User: What chemical problem does this site on the AA1-like domain-containing protein from Pleosporales pose for an antibody Fv?

Target: MYLTTAILTTTLLTTLTSATIILGHANYNDGHKDTAVWIQGQDACAYTYMGHDSPCAYNGGNFVASNTFHYRIVNCDNGQPFTLQNEDGSKNAEAVLNPIDDLVHCPGGYTMGQTWVF

Starting Fv: VH: QVQLVQSGAEVKKPGSSVKVSCKASGGTSSNYLISWVRQAPGQGLEWMGWILISWGMTNYAQKFQGRVIITADESSNTAYMELNSLKSEDTAVYYCAKFFNDKDEALGYLVLAGFGIWGQGTMVTVSS VL: DIVLTQTPLSLPVSLGDQASISCRSSQSLLSSDGNTYLHWYLQKPGQSPKLLIYKVSNRFSGVPDRFSGSGSGTDFTLKISRVEAEDLGVYFCSQNTQGFRTTFGAGTKLELK

Co-folded model of the target and the binder:
């Protein structure tokens, strides 16, 4: 009869903090580029594929990150911040333009270039 | 270690166009945000726009919207600025510039701060 | 666009003087990330501008400690504690708060009396 209090407490304790999502490119030796997302501080070389062009165009912008959460990238206007949405459609973050000069070098002969941070 | 090297000076007639190049060299990346800034003789600095080379995305100052076209060739790591319908008031030194990556300890990641790297400038003279 | 107003436009000094240059913005330069993207440059005759101070108060690499920056919100100051001959030239403030769209102040010419 106080299971509601315990359930609410358990639900609050199991709520995960938001990850910082990086949007950029995987650059291959043959000149191909993948649009890529990964979590800041995790292995960029295990990126999530987002197509070859706009991230909004691939799978409607939907992806599952390495933390197993579902996100969506929307608002892919030219020169404007992309918007990262949570699974429920609520706004997680606006993209911040943050290109990093140094590339991450990956096994298999490709490199990761960070451009946007959520 | 990244250097921005610009094309040489140009003399143009009113009504023509000019295209100035800016090559980013000495770095290991093609992931650059390149800005264009001009300075008329004895005058201040005037931002024209930027290009994100790896994405081909641009952003233009409102004053130059419709007259300036900023492009890039990613394979050569070169940005271009084309200014159309030239007038005498377009006589200026044209610079390309790049923000430096600042390690922000409070955020735990890099942010773009001031223009840490500038090209040598390209003089464009518009005269009859 | 955000307007930056520099004062004075001309600052005559003697070597060894303290110099102070003001930059005022038409709106707050505080970004949502907690940083203030206000920067200072020096341009010597015939040269490209060179970065001195970034994010209000941080000296760029190789900049002597006689240069200092301060301010917040809309009101910013560059100080030179003891002017040397190599400090003469035109000083610009700039901001890039909104999508790296950049604006500059009109410049302050630091020159000998």
């Amino acid at each position: 009869m106080y299971l509601t209090t315990a359930i609410l407490t358990t639900t609050l304790l199991t709520t995960l903090t938001s990850a910082t999502i990086i949007l950029g490119h995987a650059n291959y030796n043959d000149g191909h580029k993948d649009t890529a997302v990964w979590i800041q501080g995790q292995d960029a070389c295990a990126y999530t594929y987002m197509g070859h062009d706009s991230p909004c165009a691939y799978n409607g912008g939907n992806f599952v990150a390495s933390n197993t959460f579902h996100y969506r990238i929307v608002n892919c206007d030219n020169g404007q911040p992309f918007t990262l949405q949570n699974e429920d459609g609520s706004k997680n973050a606006e993209a911040v333009l943050n290109p990093i000069d140094d590339l991450v070098h990956c096994p298999g002969g490709y490199t990761m270039g960070q451009t946007w941070v959520f | 270690q990244v250097q921005l090297v610009q094309s040489g000076a140009e003399v143009k007639k009113p009504g023509s166009s000019v295209k100035v190049s800016c090559k980013a060299s000495g770095g290991t990346s093609s992931n650059y945000l390149i800005s264009w800034v001009r300075q008329a003789p004895g005058q201040g600095l005037e931002w024209m726009g930027w290009i994100l080379i790896s994405w081909g995305m641009t952003n233009y100052a409102q004053k130059f919207q419709g007259r300036v076209i900023i492009t890039a060739d990613e394979s050569s790591n070169t940005a271009y600025m084309e200014l159309n319908s030239l007038k005498s008031e377009d006589t200026a030194v044209y610079y390309c510039a790049k923000f430096f990556n600042d390690k922000d300890e409070a955020l735990g990641y890099l942010v773009l701060a001031g223009f840490g790297i500038w090209g040598q400038g390209t003089m464009v003279t518009v005269s009859s | 666009d955000i307007v930056l107003t520099q004062t004075p436009l001309s600052l005559p000094v003697s070597l060894g003087d303290q110099a102070s240059i003001s930059c005022r913005s038409s709106q707050s330069l505080l970004s949502s990330d907690g940083n203030t993207y206000l920067h200072w440059y020096l341009q010597k005759p015939g040269q490209s501008p060179k970065l001195l101070i970034y994010k209000v108060s941080n000296r760029f690499s190789g900049v002597p400690d006689r240069f200092s920056g301060s301010g917040s919100g809309t009101d910013f100051t560059l100080k030179i504690s003891r002017v040397e001959a190599e400090d003469l030239g035109v000083y610009f403030c700039s901001q890039n708060t909104q999508g790296f769209r950049t604006t500059f102040g009109a410049g302050t010419k630091l020159e000998l009396k």

Model: It mixes greasy side chains, exposed backbone and charges, so a binder must cover hydrophobic patches without stranding polar groups. All structures and outcomes here are model predictions, untested by experiment. Numbering runs sequentially along each chain.

User: What about heavy-chain Leu52→Phe/Asn101→Gln? Leu52 touches target Pro99, Thr115 and Trp116; Asn101 meets target Ile100 and hydrogen-bonds to the target's Asp101 backbone.

Model: This variant comes out behind the start in the prediction. Gln101 adds a backbone bond to target Pro99, but Phe52 loses target Trp116, perhaps because a rigid ring fits less well.

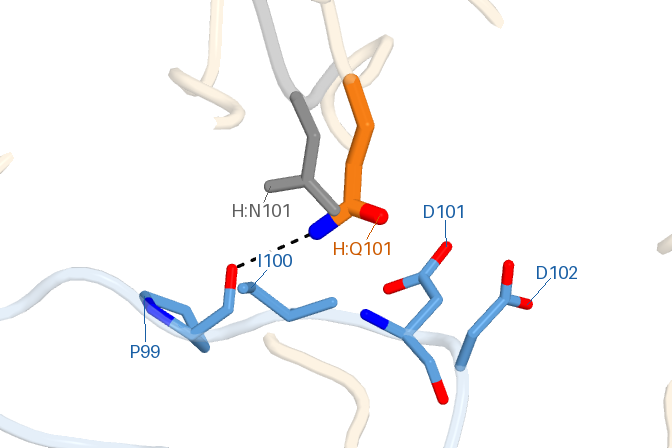
Heavy-chain Asn101→Gln beside target Pro99 to Asp102, with the old side chain gray, the new orange and target residues blue. The close-ups each come from a single predicted structure, whose polar contacts are dashed; the text counts only contacts that most of the models share.

User: And heavy-chain Leu110→Ser with light-chain Asn35→Tyr/Phe100→Leu? Leu110 touches target Ile100 and bonds through its backbone to target Asn98, Phe100 touches target Leu97, and Asn35 has no lasting contact.

Model: The set is predicted to be neutral, so the start remains the incumbent. Ser110 loses Ile100 but keeps the backbone bond, Leu100 still meets Leu97, and Tyr35 stays unengaged. Heavy-chain position 110 apparently needs no greasy side chain.

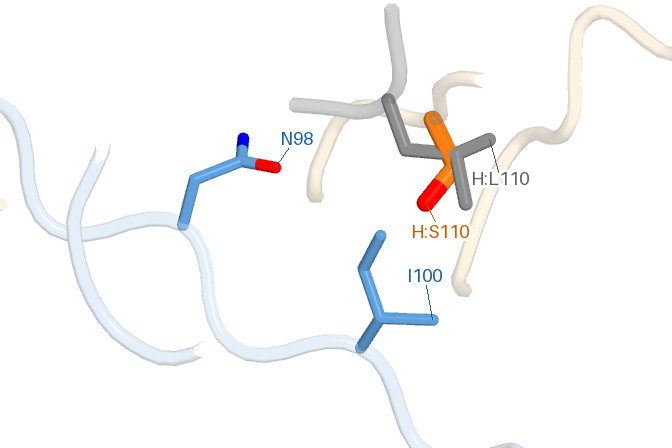
Heavy-chain Leu110→Ser near target Asn98 and Ile100.

User: What of heavy-chain Asn101→Gln/Leu110→Asp, where both old residues touch target Ile100?

Model: The pair is computed to be favorable and carries forward. Gln101 hydrogen-bonds to the backbone of target Asp101 and to both backbone and side chain of target Asp102. Asp110 keeps the bond to target Asn98, though it sits near Asp102's like charge. Glutamine's reach may help, but it also appears in the losing Phe52 variant, so it cannot take sole credit.

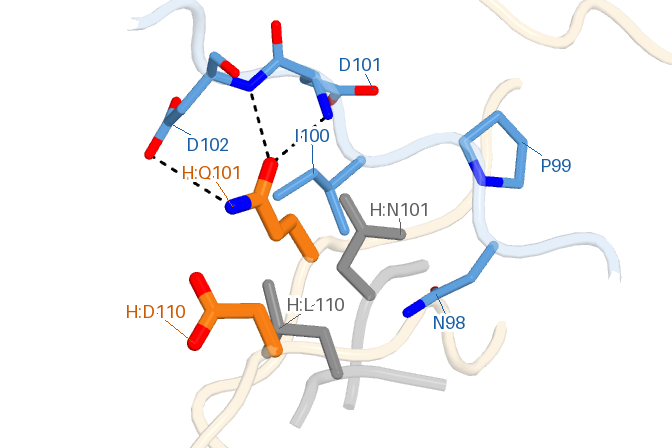
Heavy-chain Asn101→Gln/Leu110→Asp along target Asn98 to Asp102.

User: Consider heavy-chain Trp55→His/Lys98→Tyr/Tyr109→Asn. Trp55 covers target Leu23, Gly24, His25 and Pro55 and hydrogen-bonds to target Thr115; Lys98 salt-bridges target Asp101; Tyr109 touches target Gln40.

Model: These swaps are predicted to be strongly deleterious, leaving no reliable binding arrangement. Losing a broad ring and a charge pair together could explain it.

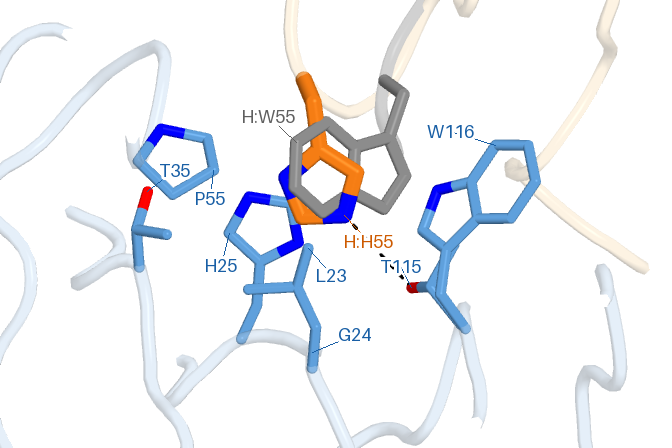
Heavy-chain Trp55→His with target Leu23, Gly24, His25, Thr115 and Trp116.

User: How does heavy-chain Phe99→Ser/Gln101→Glu/Tyr109→Thr fare? Phe99 grazes target Asp101, Gln101 bonds to the target's aspartate pair, and Tyr109 meets target Gln40.

Model: It comes out behind the incumbent in the prediction. Ser99 loses touch, Thr109 only brushes the target, and Glu101 puts negative charge beside target Asp101. Repulsion and thinner packing may both contribute.

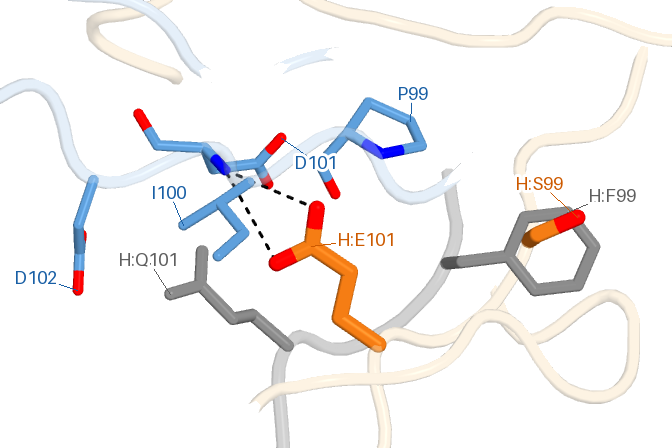
Heavy-chain Gln101→Glu/Phe99→Ser near target Pro99 to Asp102.

User: And heavy-chain Leu52→Gln/Lys98→Ser, replacing the contact with target Pro99 and Thr115 and the salt bridge to target Asp101?

Model: That is computed to be very unfavorable, and the model finds no convincing placement. A polar group on a greasy patch and an unpartnered target aspartate are both plausible causes.

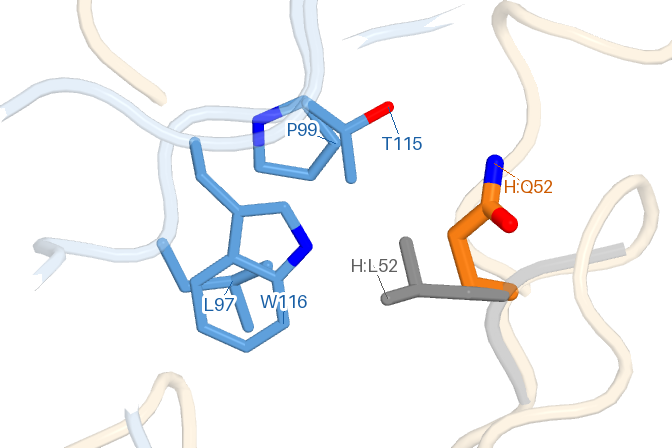
Heavy-chain Leu52→Gln, overlaid on the incumbent's pose, with target Leu97, Pro99, Thr115 and Trp116.

User: What about heavy-chain Asp102→Glu with light-chain Phe100→Gly? That aspartate has no stable contact, while Phe100 rests against target Leu97 and Pro99.

Model: The variant is predicted to be harmful. Glu102 stays unengaged, Gly100 hardly reaches Leu97, and the binder shifts, costing heavy-chain Trp55 its bond to target Thr115. Removing the ring probably removes a support.

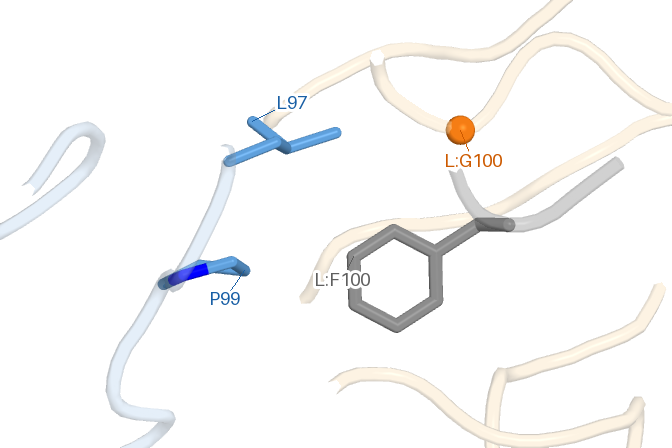
Light-chain Phe100→Gly beside target Leu97 and Pro99.

User: Take heavy-chain Ser54→Val/Met57→Leu with light-chain Phe100→Val. Ser54's backbone bonds to target Lys33, Met57 touches target Trp116, and Phe100 covers target Leu97 and Pro99.

Model: This comes out far behind in the prediction. Leu57 keeps Trp116, but Val54 loses the bond and Val100 retains only Leu97. The binder moves, possibly because branched valines fit these places poorly.

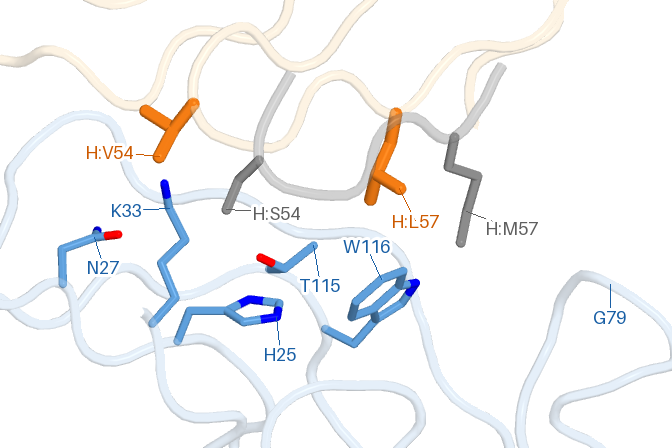
Heavy-chain Ser54→Val/Met57→Leu near target Asn27, Lys33 and Trp116.

User: And heavy-chain Leu112→Pro/Gly114→Ala with light-chain Phe100→His? Leu112 touches target Pro99, Gly114 makes no regular contact, and Phe100 is as before.

Model: Together they are predicted to be beneficial, giving a new incumbent. His100 keeps contact with target Leu97 and hydrogen-bonds to its backbone, which phenylalanine's ring cannot do. Pro112 meets target Asn98, while Ala114 stays out of contact. The new bond and a stiffer heavy-chain CDR3 may each help.

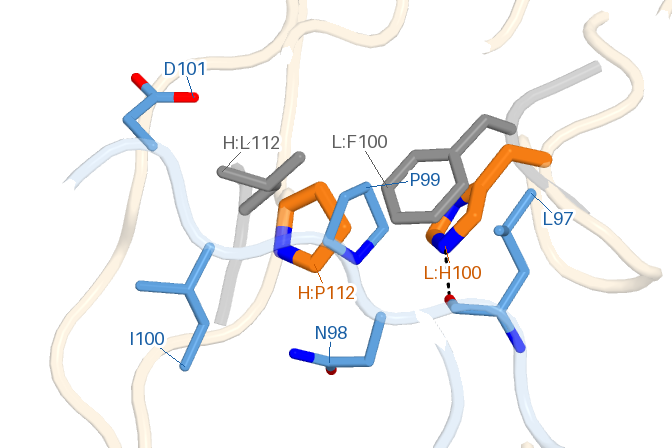
Heavy-chain Leu112→Pro and light-chain Phe100→His along target Leu97 to Asp101.

User: What happens with heavy-chain Asn31→Tyr/Tyr32→Asn/Leu52→Asp? Asn31 bonds to the backbones of target Ile100 and Gln114, Tyr32 touches target Asp101, and Leu52 meets target Pro99, Thr115 and Trp116.

Model: The combination is computed to be highly unfavorable. Tyr31 disengages, Asn32 moves to Pro99, and Asp52 trades its packing for a hydrogen bond to Trp116. That likely cannot repay the lost backbone bonds and a charge placed on a greasy surface.

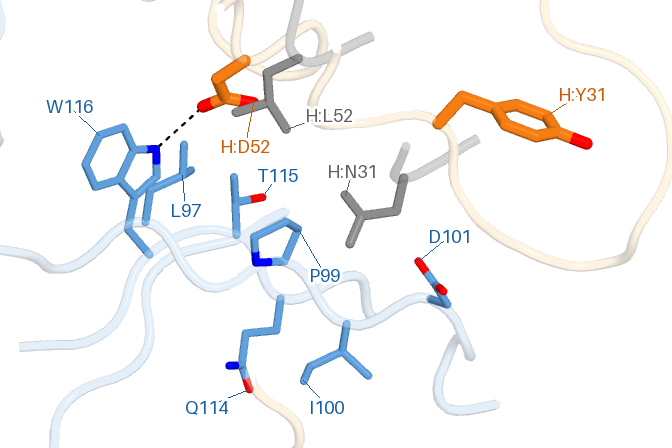
Heavy-chain Leu52→Asp/Asn31→Tyr near target Pro99, Ile100, Gln114 and Trp116.

User: How about heavy-chain Ser54→Lys/Trp55→Tyr/Lys98→Gly? The old residues respectively bond to target Lys33, cover the patch around target His25 and Thr115, and pair with target Asp101.

Model: Severely harmful, the model predicts, with no dependable pose. Lys54 might repel Lys33, and tyrosine covers less than tryptophan. Every variant lacking heavy-chain Lys98 has lost its pose, which implicates the salt bridge without isolating it.

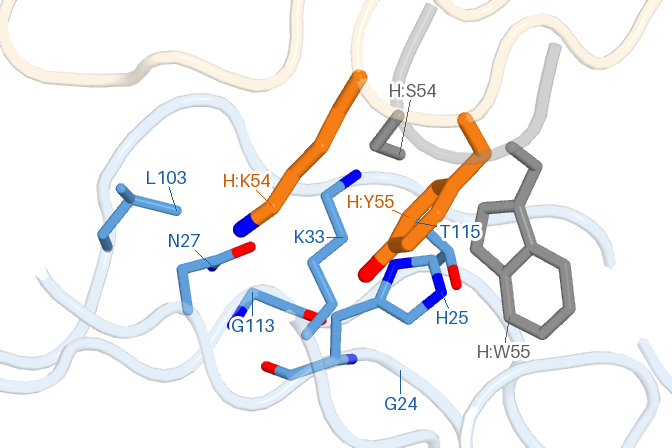
Heavy-chain Trp55→Tyr/Ser54→Lys, overlaid on the incumbent's pose, near target His25, Lys33 and Thr115.

User: And heavy-chain Leu33→Arg/Pro112→Ser? Leu33 lies against target Leu97 and Pro99, and Pro112 against target Asn98.

Model: In the prediction it comes out far behind. Arg33 touches the same residues, Ser112 lets go, and light-chain His100 loses its backbone bond. Arginine's charge probably suits this hydrophobic spot badly.

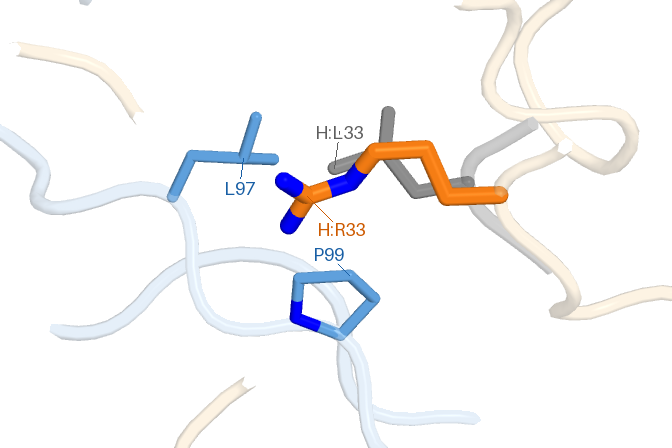
Heavy-chain Leu33→Arg against target Leu97 and Pro99.

User: What of heavy-chain Trp50→Val/Met57→His, whose old residues touch target Leu97 and Trp116 respectively?

Model: The pair is predicted to be markedly deleterious. His57 still meets Trp116, but Val50 no longer reaches the target. A gap beside Leu97 is a likely cost, and histidine's polarity may add to it.

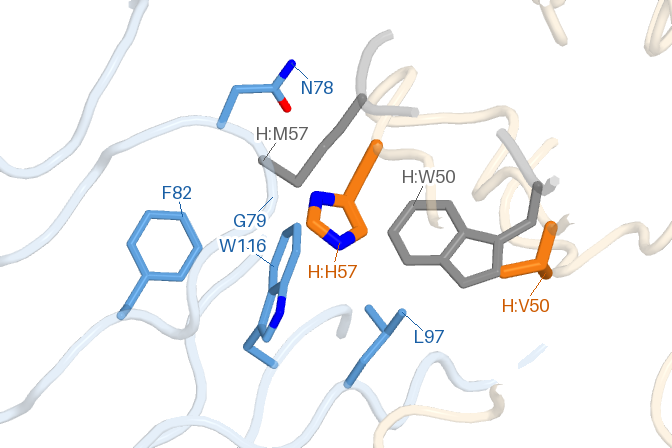
Heavy-chain Met57→His/Trp50→Val near target Phe82, Leu97 and Trp116.

User: And heavy-chain Ser29→Phe/Gly56→Asp/Ala106→Ser? Ser29 touches target Asp101 and bonds to its backbone; the others have no persistent contact.

Model: This variant comes out ahead in the prediction and is kept. None of the new side chains holds the target, but heavy-chain Thr28 and Asn31 now touch target Leu103, and Asn31 also meets target Gly113. Heavy-chain CDR1 may have resettled, though the contacts do not clearly explain the gain.

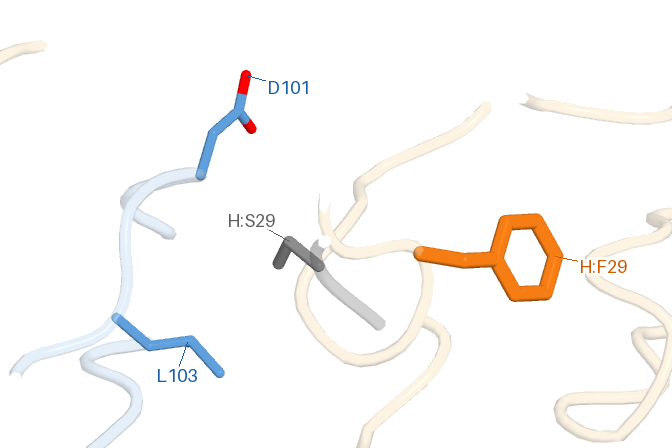
Heavy-chain Ser29→Phe near target Asp101 and Leu103.

User: Which design is best overall?

Model: That last variant, which comes out far ahead of the start in the prediction, with a confidently modelled interface. It carries heavy-chain Ser29→Phe/Gly56→Asp/Asn101→Gln/Ala106→Ser/Leu110→Asp/Leu112→Pro/Gly114→Ala and light-chain Phe100→His.

Final Fv: VH: QVQLVQSGAEVKKPGSSVKVSCKASGGTFSNYLISWVRQAPGQGLEWMGWILISWDMTNYAQKFQGRVIITADESSNTAYMELNSLKSEDTAVYYCAKFFQDKDESLGYDVPAAFGIWGQGTMVTVSS VL: DIVLTQTPLSLPVSLGDQASISCRSSQSLLSSDGNTYLHWYLQKPGQSPKLLIYKVSNRFSGVPDRFSGSGSGTDFTLKISRVEAEDLGVYFCSQNTQGHRTTFGAGTKLELK

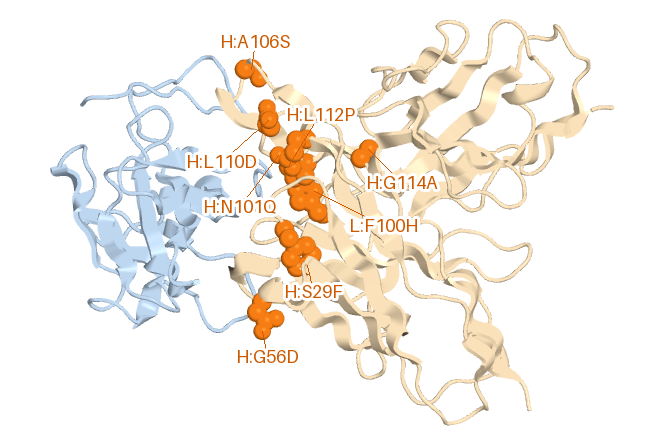
The final complex, target pale blue and binder pale orange, with side chains that differ from the start as orange spheres.

User: So what does this target want from a binder?

Model: The predictions favor hydrophobic cover over target Leu97, Pro99 and Trp116, supplied by heavy-chain Leu33, Trp50, Leu52 and Met57, with heavy-chain Trp55's broad ring beside target His25 and Thr115. They favor a positive partner for target Asp101, here heavy-chain Lys98, and neutral hydrogen bonders for exposed target backbone: heavy-chain Asn31 and Gln101, and light-chain His100. Heavy-chain Ser54 and Asp110 bond through their own backbones, and position 110 tolerates varied side chains.

They disfavor charge at heavy-chain 33 or 52, an acid at heavy-chain 101, loss of heavy-chain Lys98, and shrinking heavy-chain Trp50 or Trp55. Glycine or valine at light-chain 100 also looks costly. Since the swaps come in groups, each single-position preference remains an inference.